# Fitting a helical minibinder to a Bacteroides head-tail adaptor protein

This site poses a problem of mixed chemistry. On the head-tail adaptor protein from Bacteroides thetaiotaomicron, nonpolar side chains such as phenylalanine and isoleucine lie among acidic and basic ones. A binder has to cover the former while leaving the latter with water or a suitable partner.

Target sequence: MVPRERITFEKETKGKNPNGSPRKSYDPIPGLSNVPAERRKAQPNIGDGLNAKEEFIDMKIVLWCRFHQKMMEAFRIAYNNQFYRIIDINRKYQDNSCLITCIKSDT

The starting binder has 71 residues and meets the target with helices 1 and 3: SLEDLSDFERDLLRDLTRFILRISRKAMKLSGNPRYLEIRKKARKAGKEGNLKEAKKIFRELSRVVEEDNQ

Modelled complex:
């Protein structure tokens, strides 16, 4: 049995530091915090052993969760103490779920 | 074009292009597969042109080529 994960969608808010330099902050989206999700393997049938392949696995994730109308590609995802930029959200209408493809972000 | 992209789309394009170029460089060094060279050329072009749709397409192509090299 695979344990369930939790993800949080966050909205970027741009502002300025007191010295005028750009500042970014991220706030959880109401209703999209601690969303039950499952990490899907990006390459389940691939024999792992190449450095590029293992780095690809660490940098790219695919998340499965229920689809929510408020989801936007402009949000970022907080998961497992890391932050991810959303590449796309693929909705499956049959069961109202979605697959979210993300890449790891430095912020 | 870059002028048509929102701020988040520009950030996404930059991050995605950097990701594609980083992974494809490492994969080319390890496998020698020349398809990574073509991926790199297309990614640089998409990044310069502000073509986010093409960058996403190249990202999916990169994923497929990496998977094929390891089968």
């Amino acid at each position: 049995m695979v344990p369930r994960e939790r993800i949080t969608f966050e909205k970027e808010t741009k502002g300025k530091n007191p010295n005028g330099s750009p500042r970014k902050s991220y706030d959880p989206i109401p209703g999209l915090s601690n969303v039950p999700a499952e990490r899907r393997k990006a390459q389940p049938n691939i024999g792992d052993g190449l450095n590029a392949k293992e780095e690809f696995i660490d940098m790219k994730i695919v998340l499965w969760c229920r689809f929510h109308q408020k989801m936007m590609e402009a949000f970022r995802i907080a998961y497992n103490n890391q932050f991810y930029r959303i590449i796309d959200i693929n909705r499956k209408y049959q069961d109202n779920s979605c697959l979210i493809t993300c890449i790891k972000s430095d912020t | 074009s870059l002028e048509d992209l929102s701020d988040f789309e520009r950030d996404l394009l930059r991050d995605l292009t950097r990701f594609i170029l980083r992974i494809s460089r490492k994969a080319m060094k390890l496998s020698g597969n020349p398809r990574y060279l073509e991926i790199r050329k297309k990614a640089r072009k998409a990044g310069k042109e502000g073509n986010l749709k093409e960058a996403k397409k190249i990202f999916r192509e990169l994923s497929r080529v990496v998977e094929e090299d390891n089968q």

All structures, and every gain, loss or neutral effect described here, are computational estimates rather than measurements. Each variant is built on and compared with the reference, meaning the best design so far.

## Nonpolar contacts of helices 1 and 3

Ile23Asn changes a helix 1 residue that rests against the target's Glu55 and Phe56. Following this mutation, the complex is predicted to be much less stable. No reliable binding arrangement emerges. Asparagine is probably a poor cover for an aromatic ring, and it also favors helices less than isoleucine does.

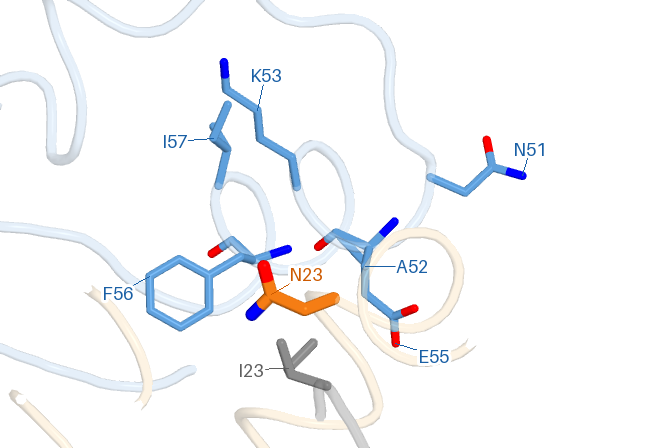
Ile23Asn laid onto the earlier design's pose near Glu55 and Phe56, with the old side chain gray, the new one orange and target residues blue. Only one of the repeated predictions is pictured each time, with dashes for its possible hydrogen bonds; the description keeps to bonds found in a majority of the models.

Leu12Asp replaces a helix 1 leucine lying against the target's Arg85. Once it is made, the modelled interaction is severely undermined, and the binder has no dependable placement. An acid beside arginine sounds attractive, but leucine likely covers the arginine's hydrocarbon stem, which a short carboxylate cannot do.

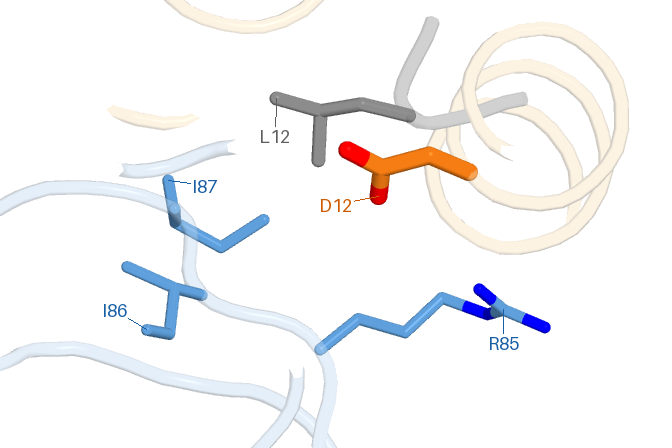
Leu12Asp beside the target's Arg85, Ile86 and Ile87.

Phe59Ala removes a helix 3 ring that contacts the target's Lys60, Ile87, Thr101 and Ile103. The mutation appears highly detrimental to predicted binding. The docking becomes uncertain, presumably because a methyl group leaves this largely nonpolar patch uncovered.

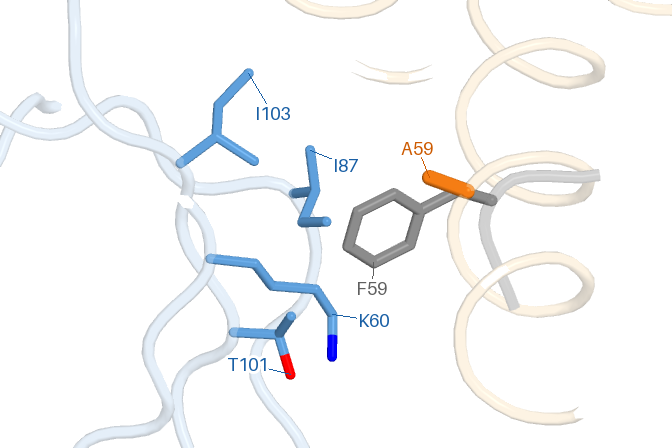
Phe59Ala with the target's Lys60, Ile87, Thr101 and Ile103.

## Along the face of helix 1

Phe8His, Phe19Tyr and Ala27Lys come together. In the reference, Phe8 touches the target's Ala74, Phe19 lies on Phe56, Met59 and Ile103, and Ala27 grazes Ala52. Following these mutations, the complex is predicted to be more stable, and all three are kept.

The binder shifts position. His8 stays on Ala74 and hydrogen bonds to the target's Glu73 backbone, Tyr19 lies against Met59 and Lys60, and Lys27 just reaches Asn45. Rings with polar atoms may suit this mixed surface, but no single mutation can take the credit.

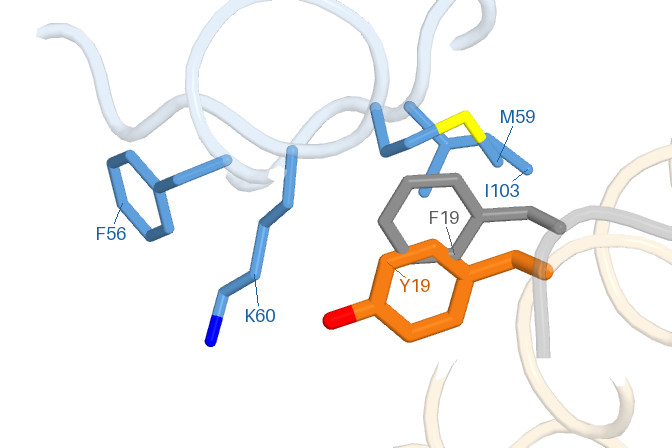
Phe19Tyr among the target's Phe56, Met59, Lys60 and Ile103.

Leu16Tyr enlarges a binder residue seated on the target's Ile87 and Ile103. Once it is made, the predicted interaction is badly weakened. No convincing complex forms in the model. The ring may be too bulky for this spot, and the isoleucine side chains offer its hydroxyl no partner.

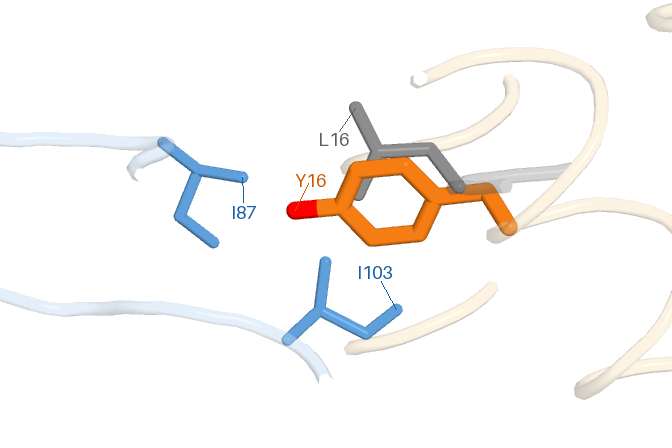
Leu16Tyr next to the target's Ile87 and Ile103.

Ile23His revisits a binder position that, in the shifted reference, has no consistent target contact. It appears detrimental to binding in the model. Histidine makes no lasting contact either, so the contacts do not explain the loss, although both polar replacements at position 23 fare worse than isoleucine.

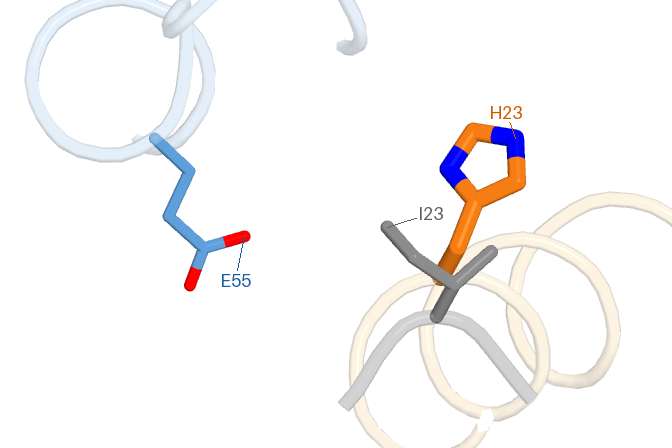
Ile23His near the target's Glu55.

## Polar positions around the target's Arg85 and Lys60

Asp11Gln neutralizes a binder acid that forms salt bridges with the target's Lys24 and Arg85 but also sits close to Glu12. Following this mutation, the computed complex is more stable, and the variant becomes the reference.

Gln11 still lies against Arg85. The binder's His8 gives up its bond to the Glu73 backbone and now both touches Arg85 and hydrogen bonds to it. Relief of the repulsion with Glu12, along with this rearrangement, plausibly outweighs the lost salt bridges.

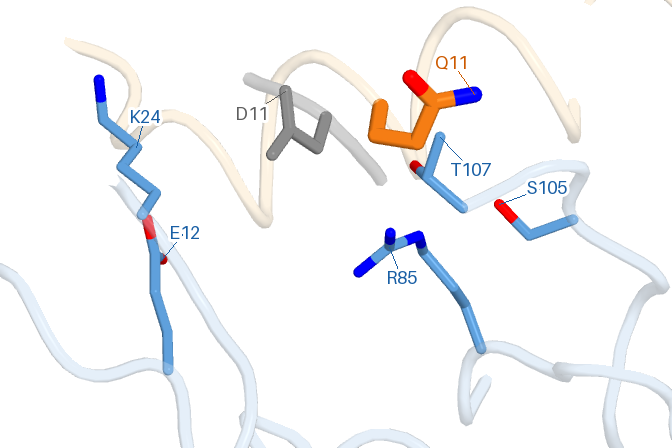
Asp11Gln with the target's Glu12, Lys24 and Arg85.

Ser63Asp puts an acid on helix 3, where serine only brushes the target's Lys60. Once it is made, the predicted interaction is about as strong as in the reference, which stays in place. Asp63 forms a salt bridge with Lys60, but the binder's Val66 leaves Ile46 and its Asn70 loses a hydrogen bond to the Asn45 backbone. These effects may cancel.

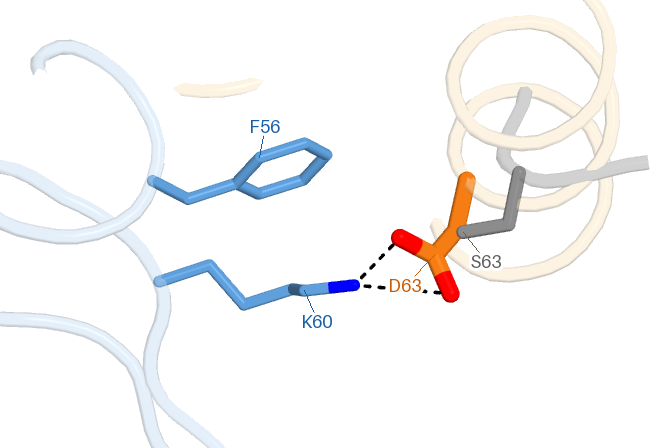
Ser63Asp near the target's Lys60 and Phe56.

His8Arg replaces a binder ring that touches and hydrogen bonds to both the target's Ala74 (through its backbone) and Arg85. It appears strongly detrimental to predicted binding. Arg8 retains only the packing against Ala74. The likely costs are the lost hydrogen bonds and a positive charge brought near Arg85.

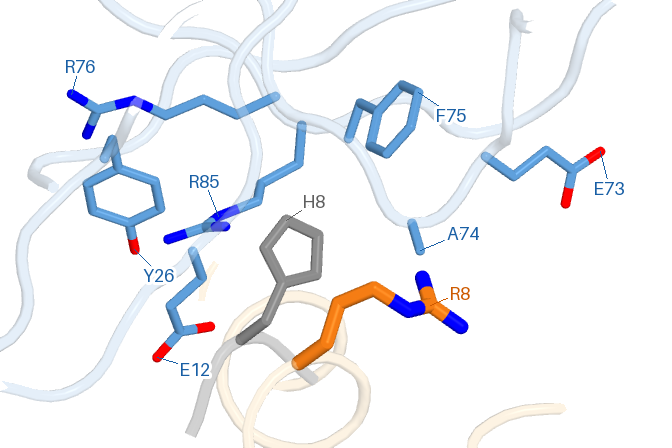
His8Arg with the target's Glu73, Ala74 and Arg85.

## The middle of helix 1 and the target's loops

Tyr19Val and Arg22Thr shorten two binder side chains. Tyr19 covers the target's Met59, Lys60 and Ile103, while Arg22 lightly touches Phe56 and Met59. Following the pair, the modelled complex is far less stable.

Val19 keeps Met59 and Ile103 but misses Lys60, Thr22 touches Met59, and the binder's His8 loses Arg85. Reduced coverage could be responsible, as could two beta-branched residues straining the helix. The mutations cannot be judged separately.

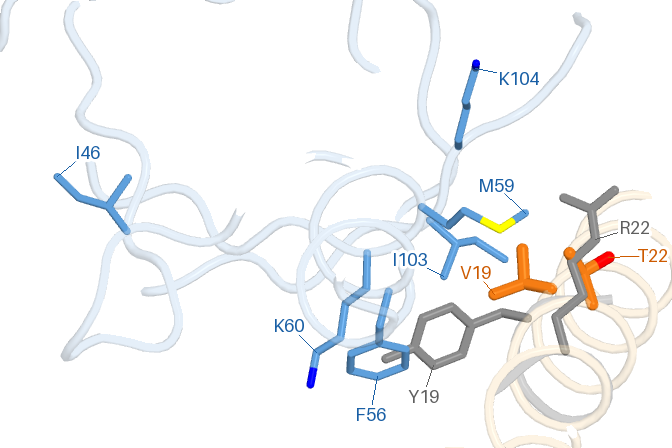
Tyr19Val and Arg22Thr facing the target's Phe56, Met59, Lys60 and Ile103.

Lys27Arg alters a binder lysine that hydrogen bonds to the target's Ile46 backbone and leans on Leu50. Once it is made, the predicted interaction is essentially preserved, and the reference is unchanged. Arg27 holds no persistent contact, which suggests that the lysine's loop contacts contribute little in this design.

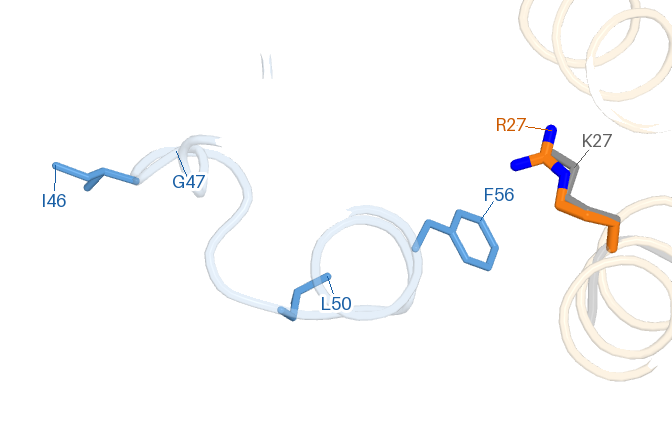
Lys27Arg by the target's Ile46 and Leu50.

Asp15Ser removes a binder acid that forms a salt bridge with the target's Arg85 and hydrogen bonds to Ser105. The mutation appears very damaging to modelled binding. Ser15 touches Ile103 and bonds to the Lys104 backbone instead, while the binder's Lys26 loses its salt bridge with Glu55. A small neutral group apparently cannot replace the carboxylate here.

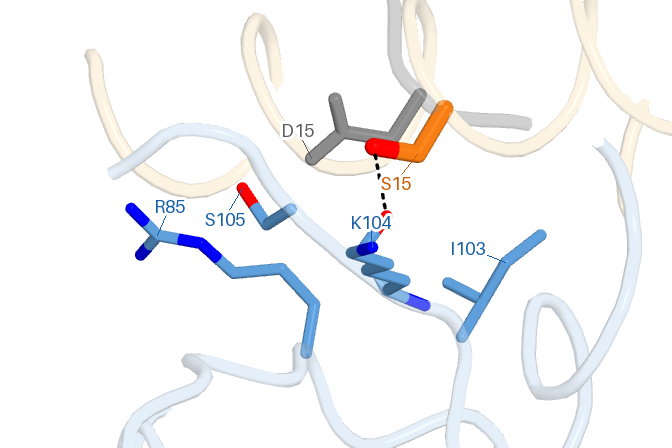
Asp15Ser with the target's Arg85, Ile103, Lys104 and Ser105.

Asp15Lys reverses the charge of that same partner of Arg85 and Ser105. Following it, the complex is predicted to be far less stable, with no trustworthy docking. Lysine would probably repel Arg85, and like serine it lacks the carboxylate.

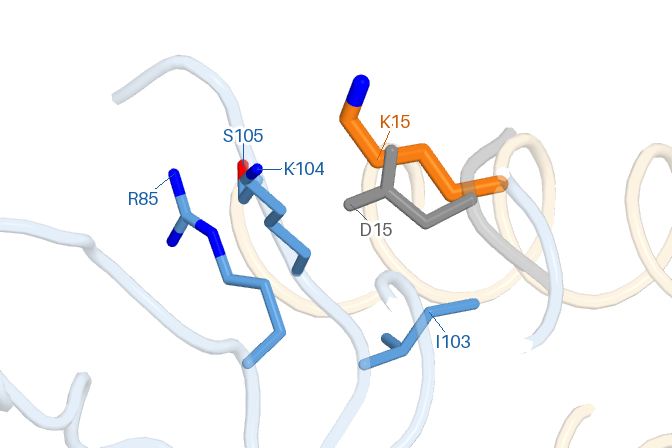
Asp15Lys near the target's Arg85 and Ser105.

## Where both helices meet the target

Tyr19Phe and Ser63Tyr are combined. The binder's Tyr19 contacts the target's Met59, Lys60 and Ile103, and its Ser63 skims Lys60. Once both are made, the computed interaction is greatly undermined, and the binder's position is unresolved. The starting design docks with Phe19, so crowding by Tyr63 is a reasonable suspect, although loss of the Tyr19 hydroxyl may matter too.

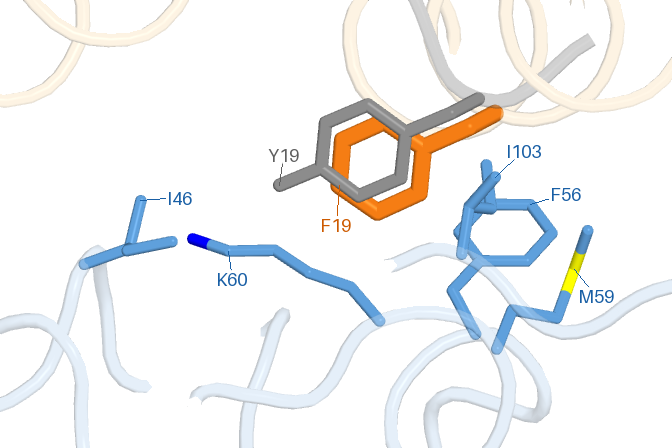
Tyr19Phe among the target's Phe56, Met59, Lys60 and Ile103.

Leu30Lys is paired with Ser63Asp. The binder's Leu30 has no regular target contact, and Ser63 again only grazes Lys60. The pair appears beneficial to predicted binding, and both mutations enter the reference.

Lys30 reaches the target's Leu50, while Asp63 touches Pro44 and forms the salt bridge with Lys60. The binder's Phe59 picks up Ile103, though its Lys26 no longer pairs with Glu55. Since Ser63Asp alone is neutral on the same reference, the gain probably comes from Lys30 or from the combination. Lysine can lay its stem on Leu50 while its charge stays in water.

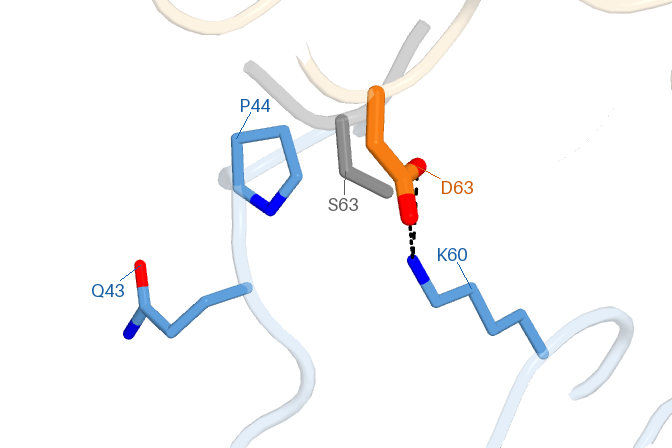
Ser63Asp beside the target's Gln43, Pro44 and Lys60.

His8Lys, Leu12Trp and Tyr19Met all change helix 1. His8 bonds to the target's Ala74 and Arg85, Leu12 lies on Arg85, and Tyr19 covers Met59 and Lys60. Following these mutations, the predicted complex is much less stable, and no credible arrangement is found. A positive charge at position 8 echoes His8Arg, but the bulk of Trp12 or the missing ring at 19 could also be responsible.

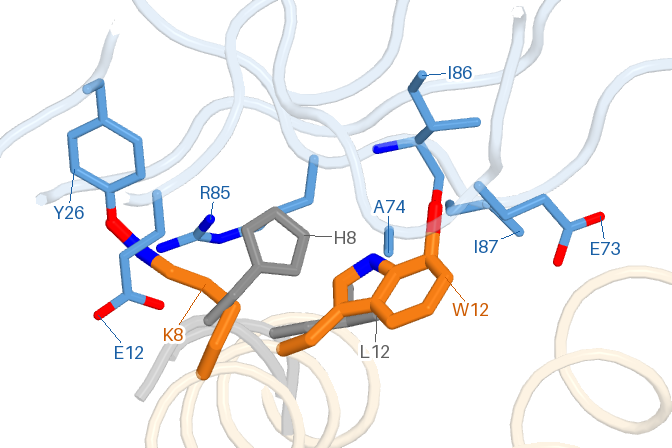
His8Lys and Leu12Trp near the target's Ala74, Arg85 and Ile87.

Leu12Arg, Phe59Asp and Glu67Ser span both helices. Leu12 contacts the target's Arg85, Phe59 covers Lys60, Ile87, Thr101 and Ile103, and Glu67 touches Pro44. Once they are made, the modelled interaction is sharply weakened, and none is kept.

Arg12 forms a salt bridge with Glu73 and hydrogen bonds to the backbone of Ile86 and Ile87. Asp59 pairs with Lys60 but abandons the rest of its patch, Ser67 stays on Pro44, and the binder's His8 loses its hydrogen bonds. Given the Phe59Ala result, losing the ring is a likely cost, though this variant does not isolate it.

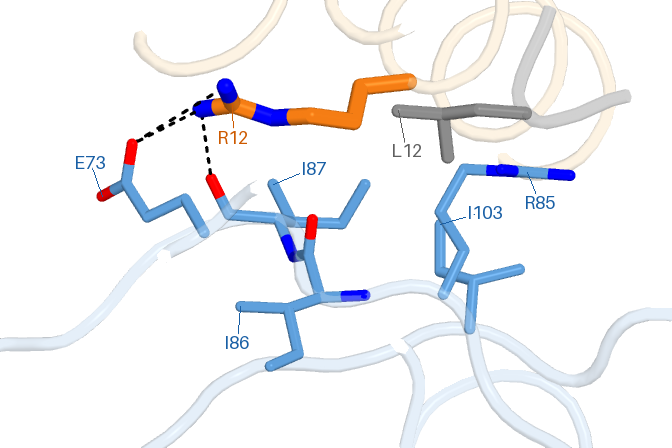
Leu12Arg with the target's Glu73, Arg85, Ile86 and Ile87.

## The interface as a whole

The best design carries Phe8His, Asp11Gln, Phe19Tyr, Ala27Lys, Leu30Lys and Ser63Asp. It is predicted to bind far better than the starting design, with a confidently modelled interface.

Final sequence: SLEDLSDHERQLLRDLTRYILRISRKKMKKSGNPRYLEIRKKARKAGKEGNLKEAKKIFRELDRVVEEDNQ

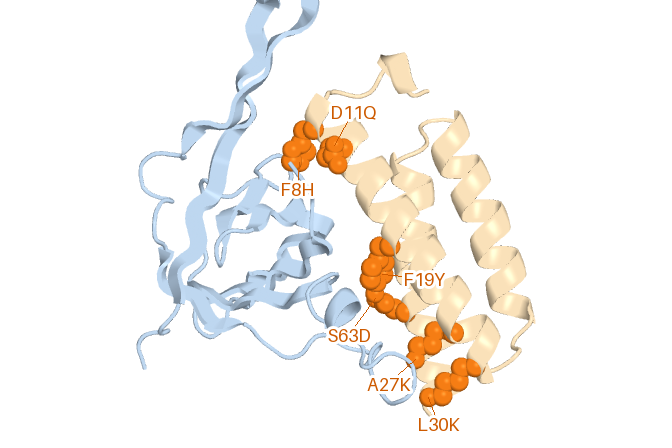
The whole final complex, with the target pale blue, the binder pale orange and side chains that differ from the start as orange spheres.

The predictions favor a nonpolar center on the binder: Phe59 over the target's Ile87, Thr101 and Ile103, Leu16 on Ile87, Leu12 along Arg85, and Ile23 near Ile46 and Phe56. They also support a ring at position 19 against Met59 and Lys60, although that position is only ever changed together with others.

Around the target's Arg85, the models prefer histidine at binder position 8, neutral glutamine at 11 and aspartate at 15, which in the final complex bonds to Ser105. Toward the target's loop from Pro44 to Leu50, they favor Lys30 together with Asp63, and accept either lysine or arginine at 27.

The predictions argue against shrinking Phe59, enlarging Leu16 to tyrosine, and placing an acid at 12, a polar residue at 23 or a positive charge at 8 or 15. They also caution against choosing mutations by salt bridges alone, since adding one can leave predicted binding unchanged and giving some up can improve it.